# Mutating a minibinder against a pyridoxamine 5'-phosphate oxidase domain protein

The surface covered by the binder had a helical patch bearing aromatic side chains, strands offering hydroxyl and backbone groups, and a scattering of charged residues. It belonged to a pyridoxamine 5'-phosphate oxidase N-terminal domain-containing protein from the Patescibacteria group.

Target sequence: MSQDFLDFLKKREPKLCVLATSSLDNQPASAVMGYAVLDDLTVICSTDKSSRKWSNLMQNPKVALVFGWGFDELNIQYHGMATLVESGDEFKKCEETYFNFHPESLEFKGIPETGYIKIKPIWTRMSDYSSDPPLIQEESFN

The starting minibinder, 66 residues in four helices: MSEIIQRLKEKYKDDEFMQQVVESLERIAAKGHPEEAEKTARLVEKAVEKRNIPAMLFLRSFFSKD

Backbone model:
Amino acid sequence: MSQDFLDFLKKREPKLCVLATSSLDNQPASAVMGYAVLDDLTVICSTDKSSRKWSNLMQNPKVALVFGWGFDELNIQYHGMATLVESGDEFKKCEETYFNFHPESLEFKGIPETGYIKIKPIWTRMSDYSSDPPLIQEESFN
Amino acid sequence: MSEIIQRLKEKYKDDEFMQQVVESLERIAAKGHPEEAEKTARLVEKAVEKRNIPAMLFLRSFFSKD
């Protein structure tokens, strides 16, 4: 399951997901985000640190992601925990990873006030409706 | 304030997303990065004028206040 999941995330275009966050008082918010993905299913997104999603994640690290919403692609639901990355060696690693996945956006590397959202999975579900019954695969992490 | 940031602010005053971009660039400049804010503003202007779709998708993802 994890390799099929990873292959799908690496292959699909555009490399966009929906990121859902929530404030401490349970106000949800969502946004379309560019993403990169590592072999351990860590997902990395880039944002201006003044965004609502950044403010939510400062208070509540719980996230949900959705990948794939077309009729002819897999659907992936992903619950995770976010770490906010603002500086140092970890920032440089996130930056390199992100722009390796988004070389078309390289000219925007280095904008001040860039933050990276580094997301680790807790639970995933991959749904493939190309068969009857659909193939549904779930995985819990830790 | 940079002339290009002011130009973006006036030219796109009715575009809610572009005003989010301008606000972020103003904040970047105020936090001690005026030259980088200006560089970014030039990239934004170029992307919009040339209708560079990949650049516009990045800008939406990065600068959206949502």

Each step mutated the incumbent, the best binder so far, and was judged against it. All structures and outcomes here came from a structural model, so they are plausible predictions that no experiment has checked.

## Step 1: leucine 43 to valine

Leu43, in the binder's third helix, lay against target Glu107 and Phe108. With valine there, the design was less likely to bind, by the model. Valine kept both partners, though its shorter side chain may have fitted them less closely. Elsewhere, binder Ser24 and Ile28 each lost a contact.

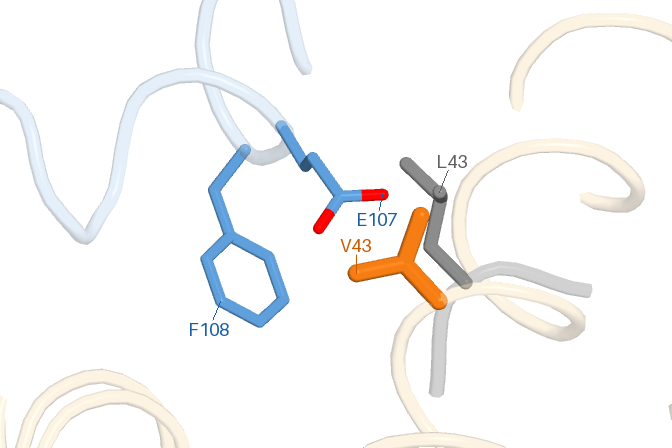
Leucine 43 to valine beside Glu107 and Phe108, with the old side chain gray, the new one orange and target residues blue. Only one of the repeated predictions is pictured each time, with dashes for its possible hydrogen bonds; the text counts only contacts that most of the models share.

## Step 2: phenylalanine 62 to glutamine, lysine 65 to aspartate

Phe62, in the binder's fourth helix, touched target Ser46, Thr47, Asp48, Ile111 and Thr114. In the binder's tail, Lys65 hydrogen-bonded to target Ser50 and the Arg52 backbone. The model found this pair more likely to bind, and both mutations were kept.

Gln62 hydrogen-bonded to target Ser46, Thr114 and the Thr47 backbone, while Asp65 bonded to Arg52 but left Ser50. An amide plausibly suited this hydroxyl-lined site better than a ring, although neither mutation was tested alone.

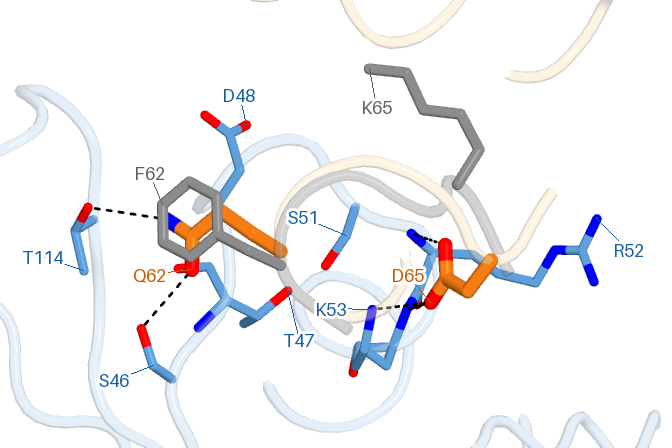
Phenylalanine 62 to glutamine and lysine 65 to aspartate, with target Ser46, Thr47, Arg52 and Thr114.

## Step 3: threonine 40 to valine, aspartate 65 to lysine

The binder's third-helix Thr40 rested on target Ile111, and its Asp65 engaged target Arg52. The result was more likely to bind, by the model, and became the incumbent. Val40 stayed on Ile111, and the restored lysine regained target Ser50. Either that bond or a more hydrophobic partner for Ile111 could explain the gain.

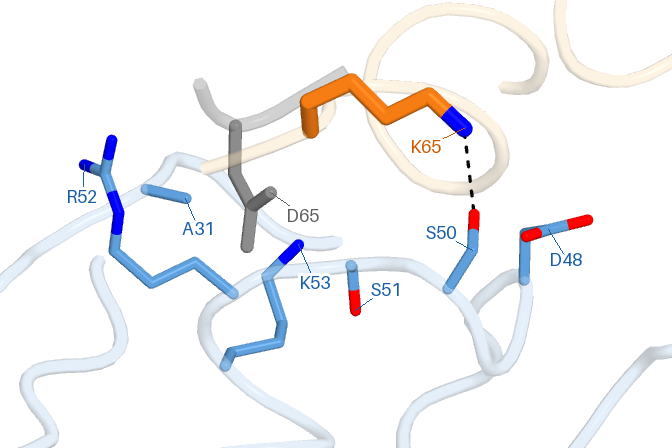
Aspartate 65 to lysine, near target Ser50 and Arg52.

## Step 4: leucine 43 to proline, glutamine 62 to phenylalanine

Binder Leu43 met target Glu107 and Phe108, while Gln62 bonded to target Ser46 and Thr114. Binding became far less likely in the model. Pro43 kept its neighbours, but proline tends to disrupt helices, and phenylalanine gave up both side-chain hydrogen bonds. Each probably contributed.

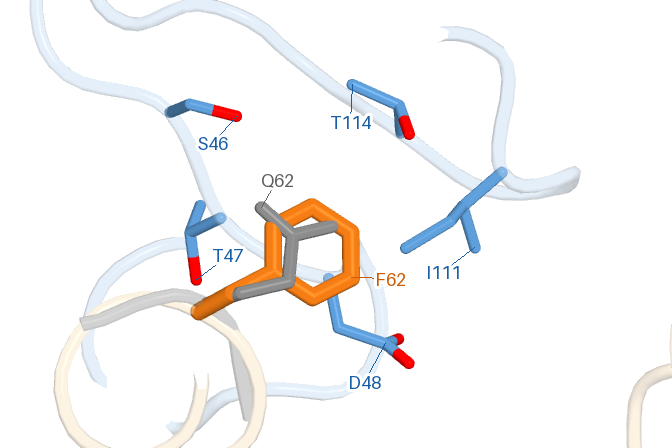
Glutamine 62 to phenylalanine, among target Ser46, Ile111 and Thr114.

## Step 5: isoleucine 28 to glutamine, valine 40 to phenylalanine

Ile28, in the binder's second helix, covered target Pro112 and Glu113, and Val40 touched target Ile111. The model rated the variant far less likely to bind. Gln28 bonded to the Pro112 backbone but left Glu113, while Phe40 spread onto target Phe108, Gly110 and Pro112. The ring may have crowded the interface, or the amide may have been costly to bury.

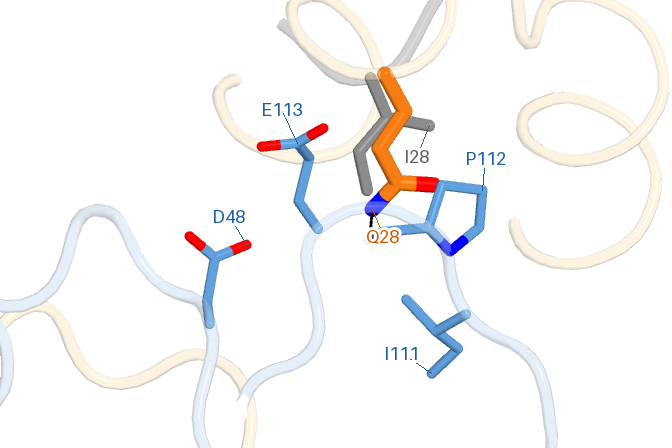
Isoleucine 28 to glutamine, beside target Pro112 and Glu113.

## Step 6: phenylalanine 63 to histidine

The binder's fourth-helix Phe63 leaned on target Asp48 and Ile111. Histidine alone made the design far less likely to bind, by the model. Its smaller, more polar ring only grazed those residues, suggesting that hydrophobic bulk mattered here.

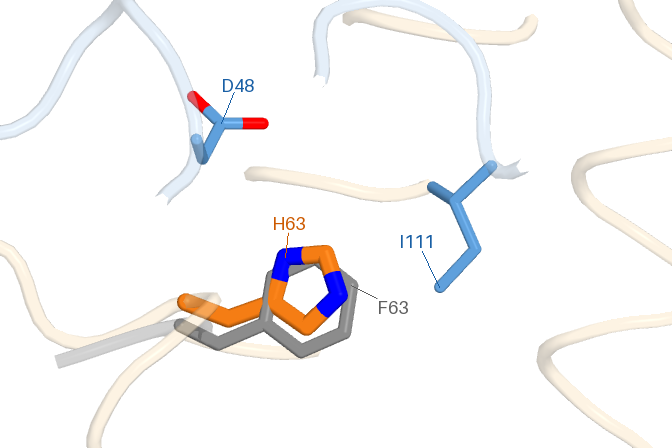
Phenylalanine 63 to histidine, with target Asp48 and Ile111.

## Step 7: valine 40 to serine, phenylalanine 58 to alanine

Binder Val40 touched target Ile111, and fourth-helix Phe58 sat among target Tyr98, Phe99, Ser105, Phe108 and Ile111. The mutant was predicted to be far less likely to bind. It could not be placed reliably on the target, so its contacts were unknown. Loss of hydrophobic surface at one or both positions was a likely cause.

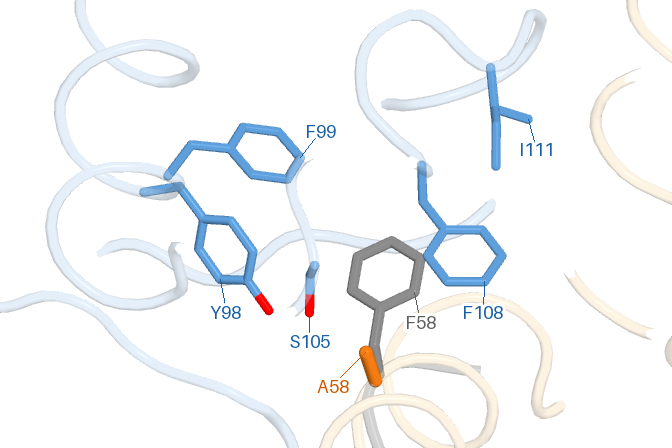
Phenylalanine 58 to alanine, with target Tyr98, Phe99 and Phe108.

## Step 8: lysine 9 to arginine, leucine 43 to isoleucine

Lys9, in the binder's first helix, had no lasting hold on the target, whereas Leu43 met target Glu107 and Phe108. By the model, binding was far less likely. Arg9 remained unengaged, Ile43 kept both partners, and binder Asp66 lost its backbone bond to target Lys53. These contacts explained little, though isoleucine's branch near the backbone may have suited the helix poorly.

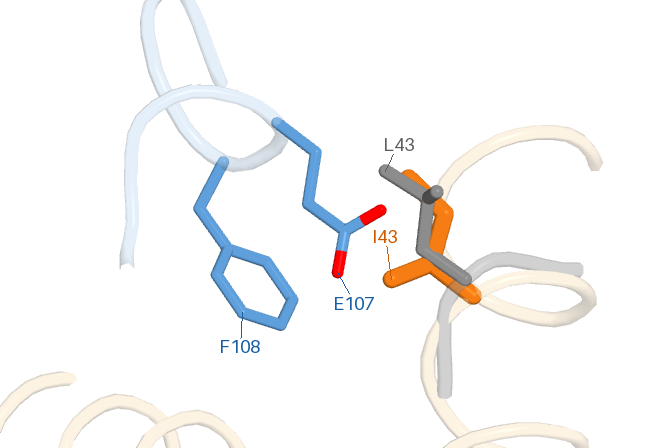
Leucine 43 to isoleucine, beside target Glu107 and Phe108.

## Step 9: leucine 43 to valine, proline 54 to isoleucine

Binder Leu43 adjoined target Glu107 and Phe108, and Pro54, early in the fourth helix, touched target Glu104. Together the mutations left the design far less likely to bind in the model. Unchanged contacts offered no explanation. Valine alone had cost less, hinting that isoleucine added to the penalty.

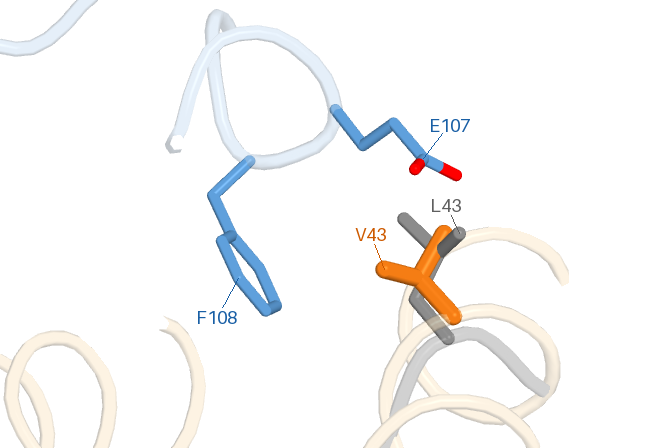
Leucine 43 to valine, with target Glu107 and Phe108.

## Step 10: histidine 33 to phenylalanine, leucine 43 to tyrosine

His33, in a binder loop, rested on target Pro112, and Leu43 on target Glu107 and Phe108. The model judged this design far less likely to bind. Both new rings retained those partners, so the cause was unclear; tyrosine may have been the wrong shape for leucine's space.

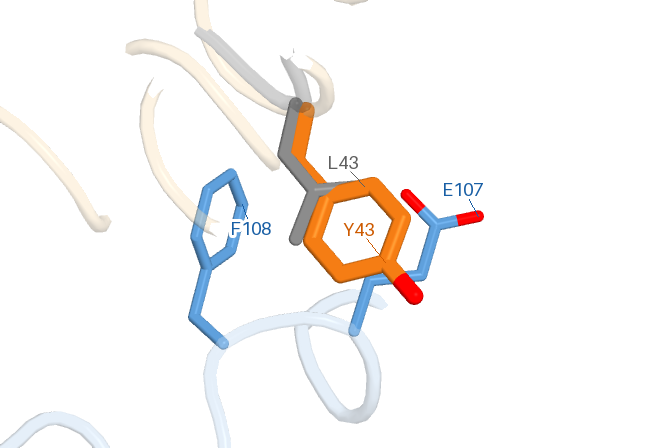
Leucine 43 to tyrosine, near target Glu107 and Phe108.

## Step 11: proline 54 to alanine, alanine 55 to phenylalanine

These neighbours in the binder's fourth helix touched target Glu104 and Phe108, respectively. Replacing them made binding far less likely, by the model. Both contacts persisted, but binder Phe63 left target Asp48. A ring in place of a methyl group may have displaced the helix.

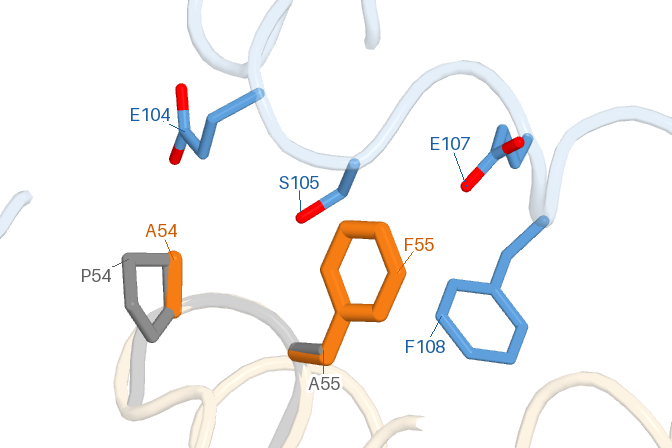
Proline 54 to alanine and alanine 55 to phenylalanine, with target Glu104 and Phe108.

## Step 12: aspartate 66 to asparagine

The binder's terminal Asp66 formed a salt bridge with target Arg52 and a backbone hydrogen bond with target Lys53. The asparagine variant was more likely to bind, by the model, and became the incumbent. It kept the backbone bond and lost the bridge, while binder Arg27 settled against target Ser50. The bridge may not have repaid the cost of drawing a charge out of water.

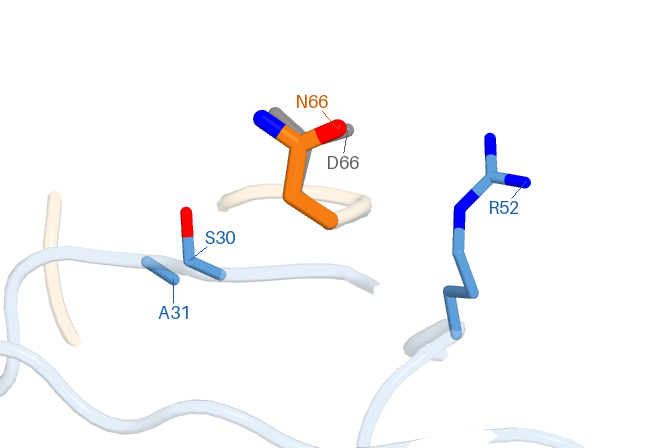
Aspartate 66 to asparagine, near target Ser30, Ala31 and Arg52.

## Step 13: isoleucine 4 to alanine

Ile4, in the binder's first helix, made no persistent target contact. The model found the mutant about as likely to bind, and the incumbent stood. Alanine was equally uninvolved, consistent with a position outside the interface.

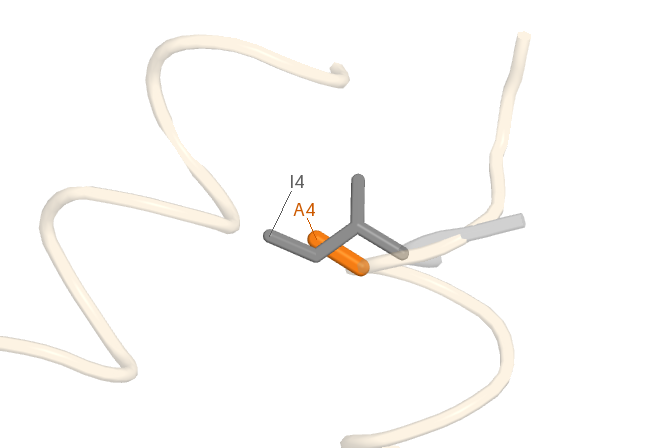
Isoleucine 4 to alanine, with no target residue close enough to draw.

## Step 14: leucine 43 to valine, phenylalanine 58 to leucine

Binder Leu43 touched target Glu107 and Phe108, while Phe58 occupied the target's aromatic patch. Predicted binding became far less likely. Val43 held its partners; Leu58 kept target Tyr98, Ser105 and Phe108 but no longer reached Phe99 or Ile111. An incompletely filled site probably compounded valine's earlier cost.

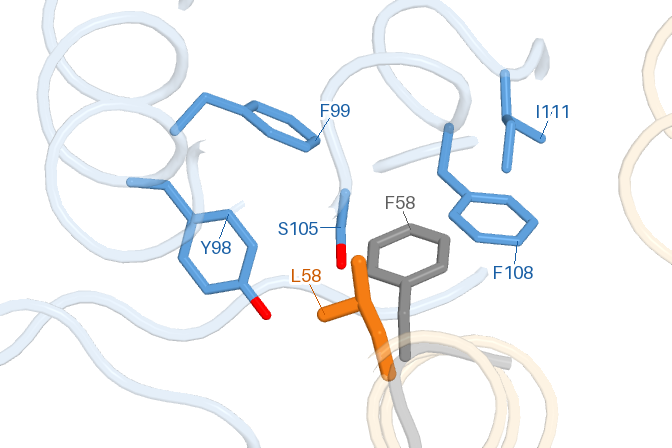
Phenylalanine 58 to leucine, among target Tyr98, Phe99, Phe108 and Ile111.

## Step 15: proline 54 to alanine, leucine 57 to asparagine

In the binder's fourth helix, Pro54 met target Glu104, and Leu57 just brushed target Pro14 and Leu16. Binding was about equally likely by the model, and neither mutation was kept. Ala54 retained Glu104, and Asn57 lay against Leu16. This tolerance pointed to phenylalanine 55 as the likelier burden in step 11.

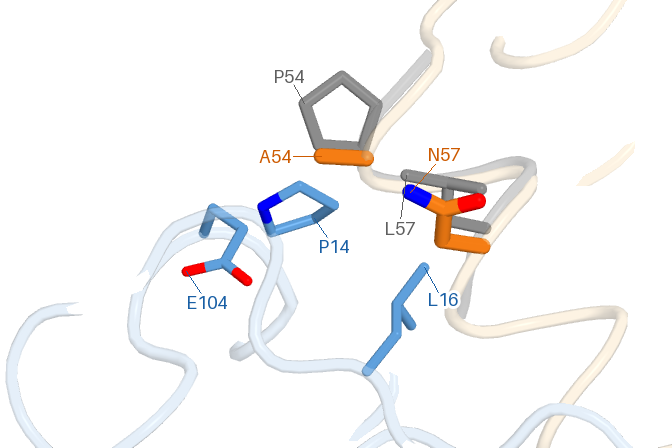
Proline 54 to alanine and leucine 57 to asparagine, with target Pro14, Leu16 and Glu104.

## Step 16: lysine 31 to serine, glutamine 62 to leucine

The binder's second-helix Lys31 formed a salt bridge with target Glu113, and Gln62 bonded to target Ser46 and Thr114. The design was far less likely to bind, by the model, and no dependable arrangement of the complex emerged. Serine lacks the charge and leucine the polar groups for those interactions, so either loss could have been responsible.

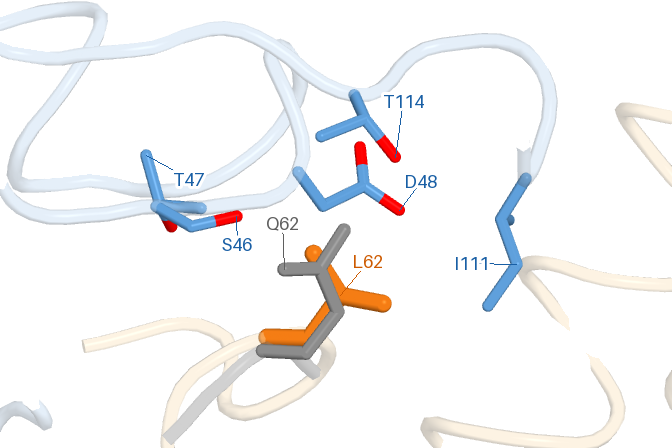
Glutamine 62 to leucine, with target Ser46, Thr47 and Thr114.

## Step 17: glutamine 62 to glutamate, lysine 65 to glycine

Binder Gln62 hydrogen-bonded to target Ser46 and Thr114, and Lys65 to target Ser50 and the Arg52 backbone. The model made this variant far less likely to bind. Glu62 preserved glutamine's bonds, but Gly65 lost lysine's, and binder Arg27 lost salt bridges to target Asp48 and Glu113. A negative charge beside Asp48, a looser tail, or both may have caused the decline.

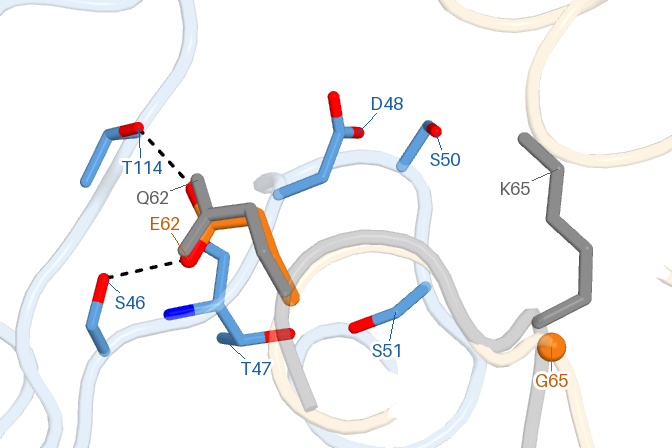
Glutamine 62 to glutamate and lysine 65 to glycine, with target Ser46, Asp48, Ser50 and Thr114.

## The resulting binder and the target's preferences

The best design came from step 12 and was far more likely to bind than the start, by the model, with a confidently predicted interface. It carried threonine 40 to valine, phenylalanine 62 to glutamine and aspartate 66 to asparagine; position 65 had returned to lysine.

Final sequence: MSEIIQRLKEKYKDDEFMQQVVESLERIAAKGHPEEAEKVARLVEKAVEKRNIPAMLFLRSQFSKN

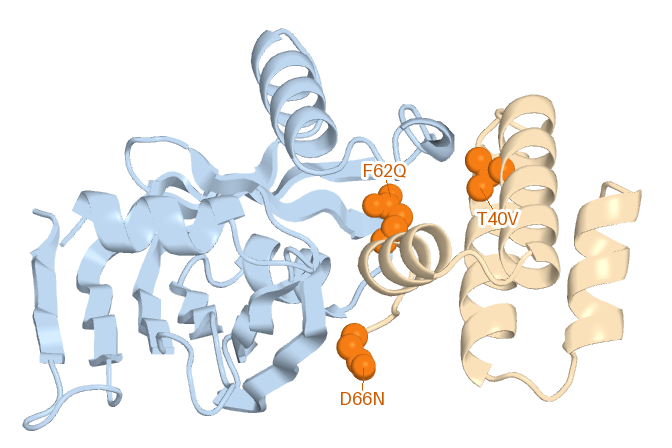
The final complex, with the target pale blue, the binder pale orange and side chains differing from the start as orange spheres.

The predictions favored hydrophobic cover around target Phe108 and Ile111: phenylalanines at binder positions 58 and 63, leucine at 43, a compact valine at 40 and a small residue at 55. At the target's Ser46 and Thr114 they favored a neutral hydrogen-bonding glutamine at 62, and in the tail, asparagine over aspartate at 66. Binder Ile28 on target Pro112, Arg27 and Lys31 against target Glu113, and Lys65 at target Ser50 supported the modelled interface, while binder positions 4, 54 and 57 tolerated some change.

The predictions disfavored shrinking either phenylalanine, replacing Leu43, putting large rings at 40 or 55, and making position 62 hydrophobic or acidic. Of these preferences, only those at 43, 63 and 66 had support from single mutations; the rest were inferred from pairs.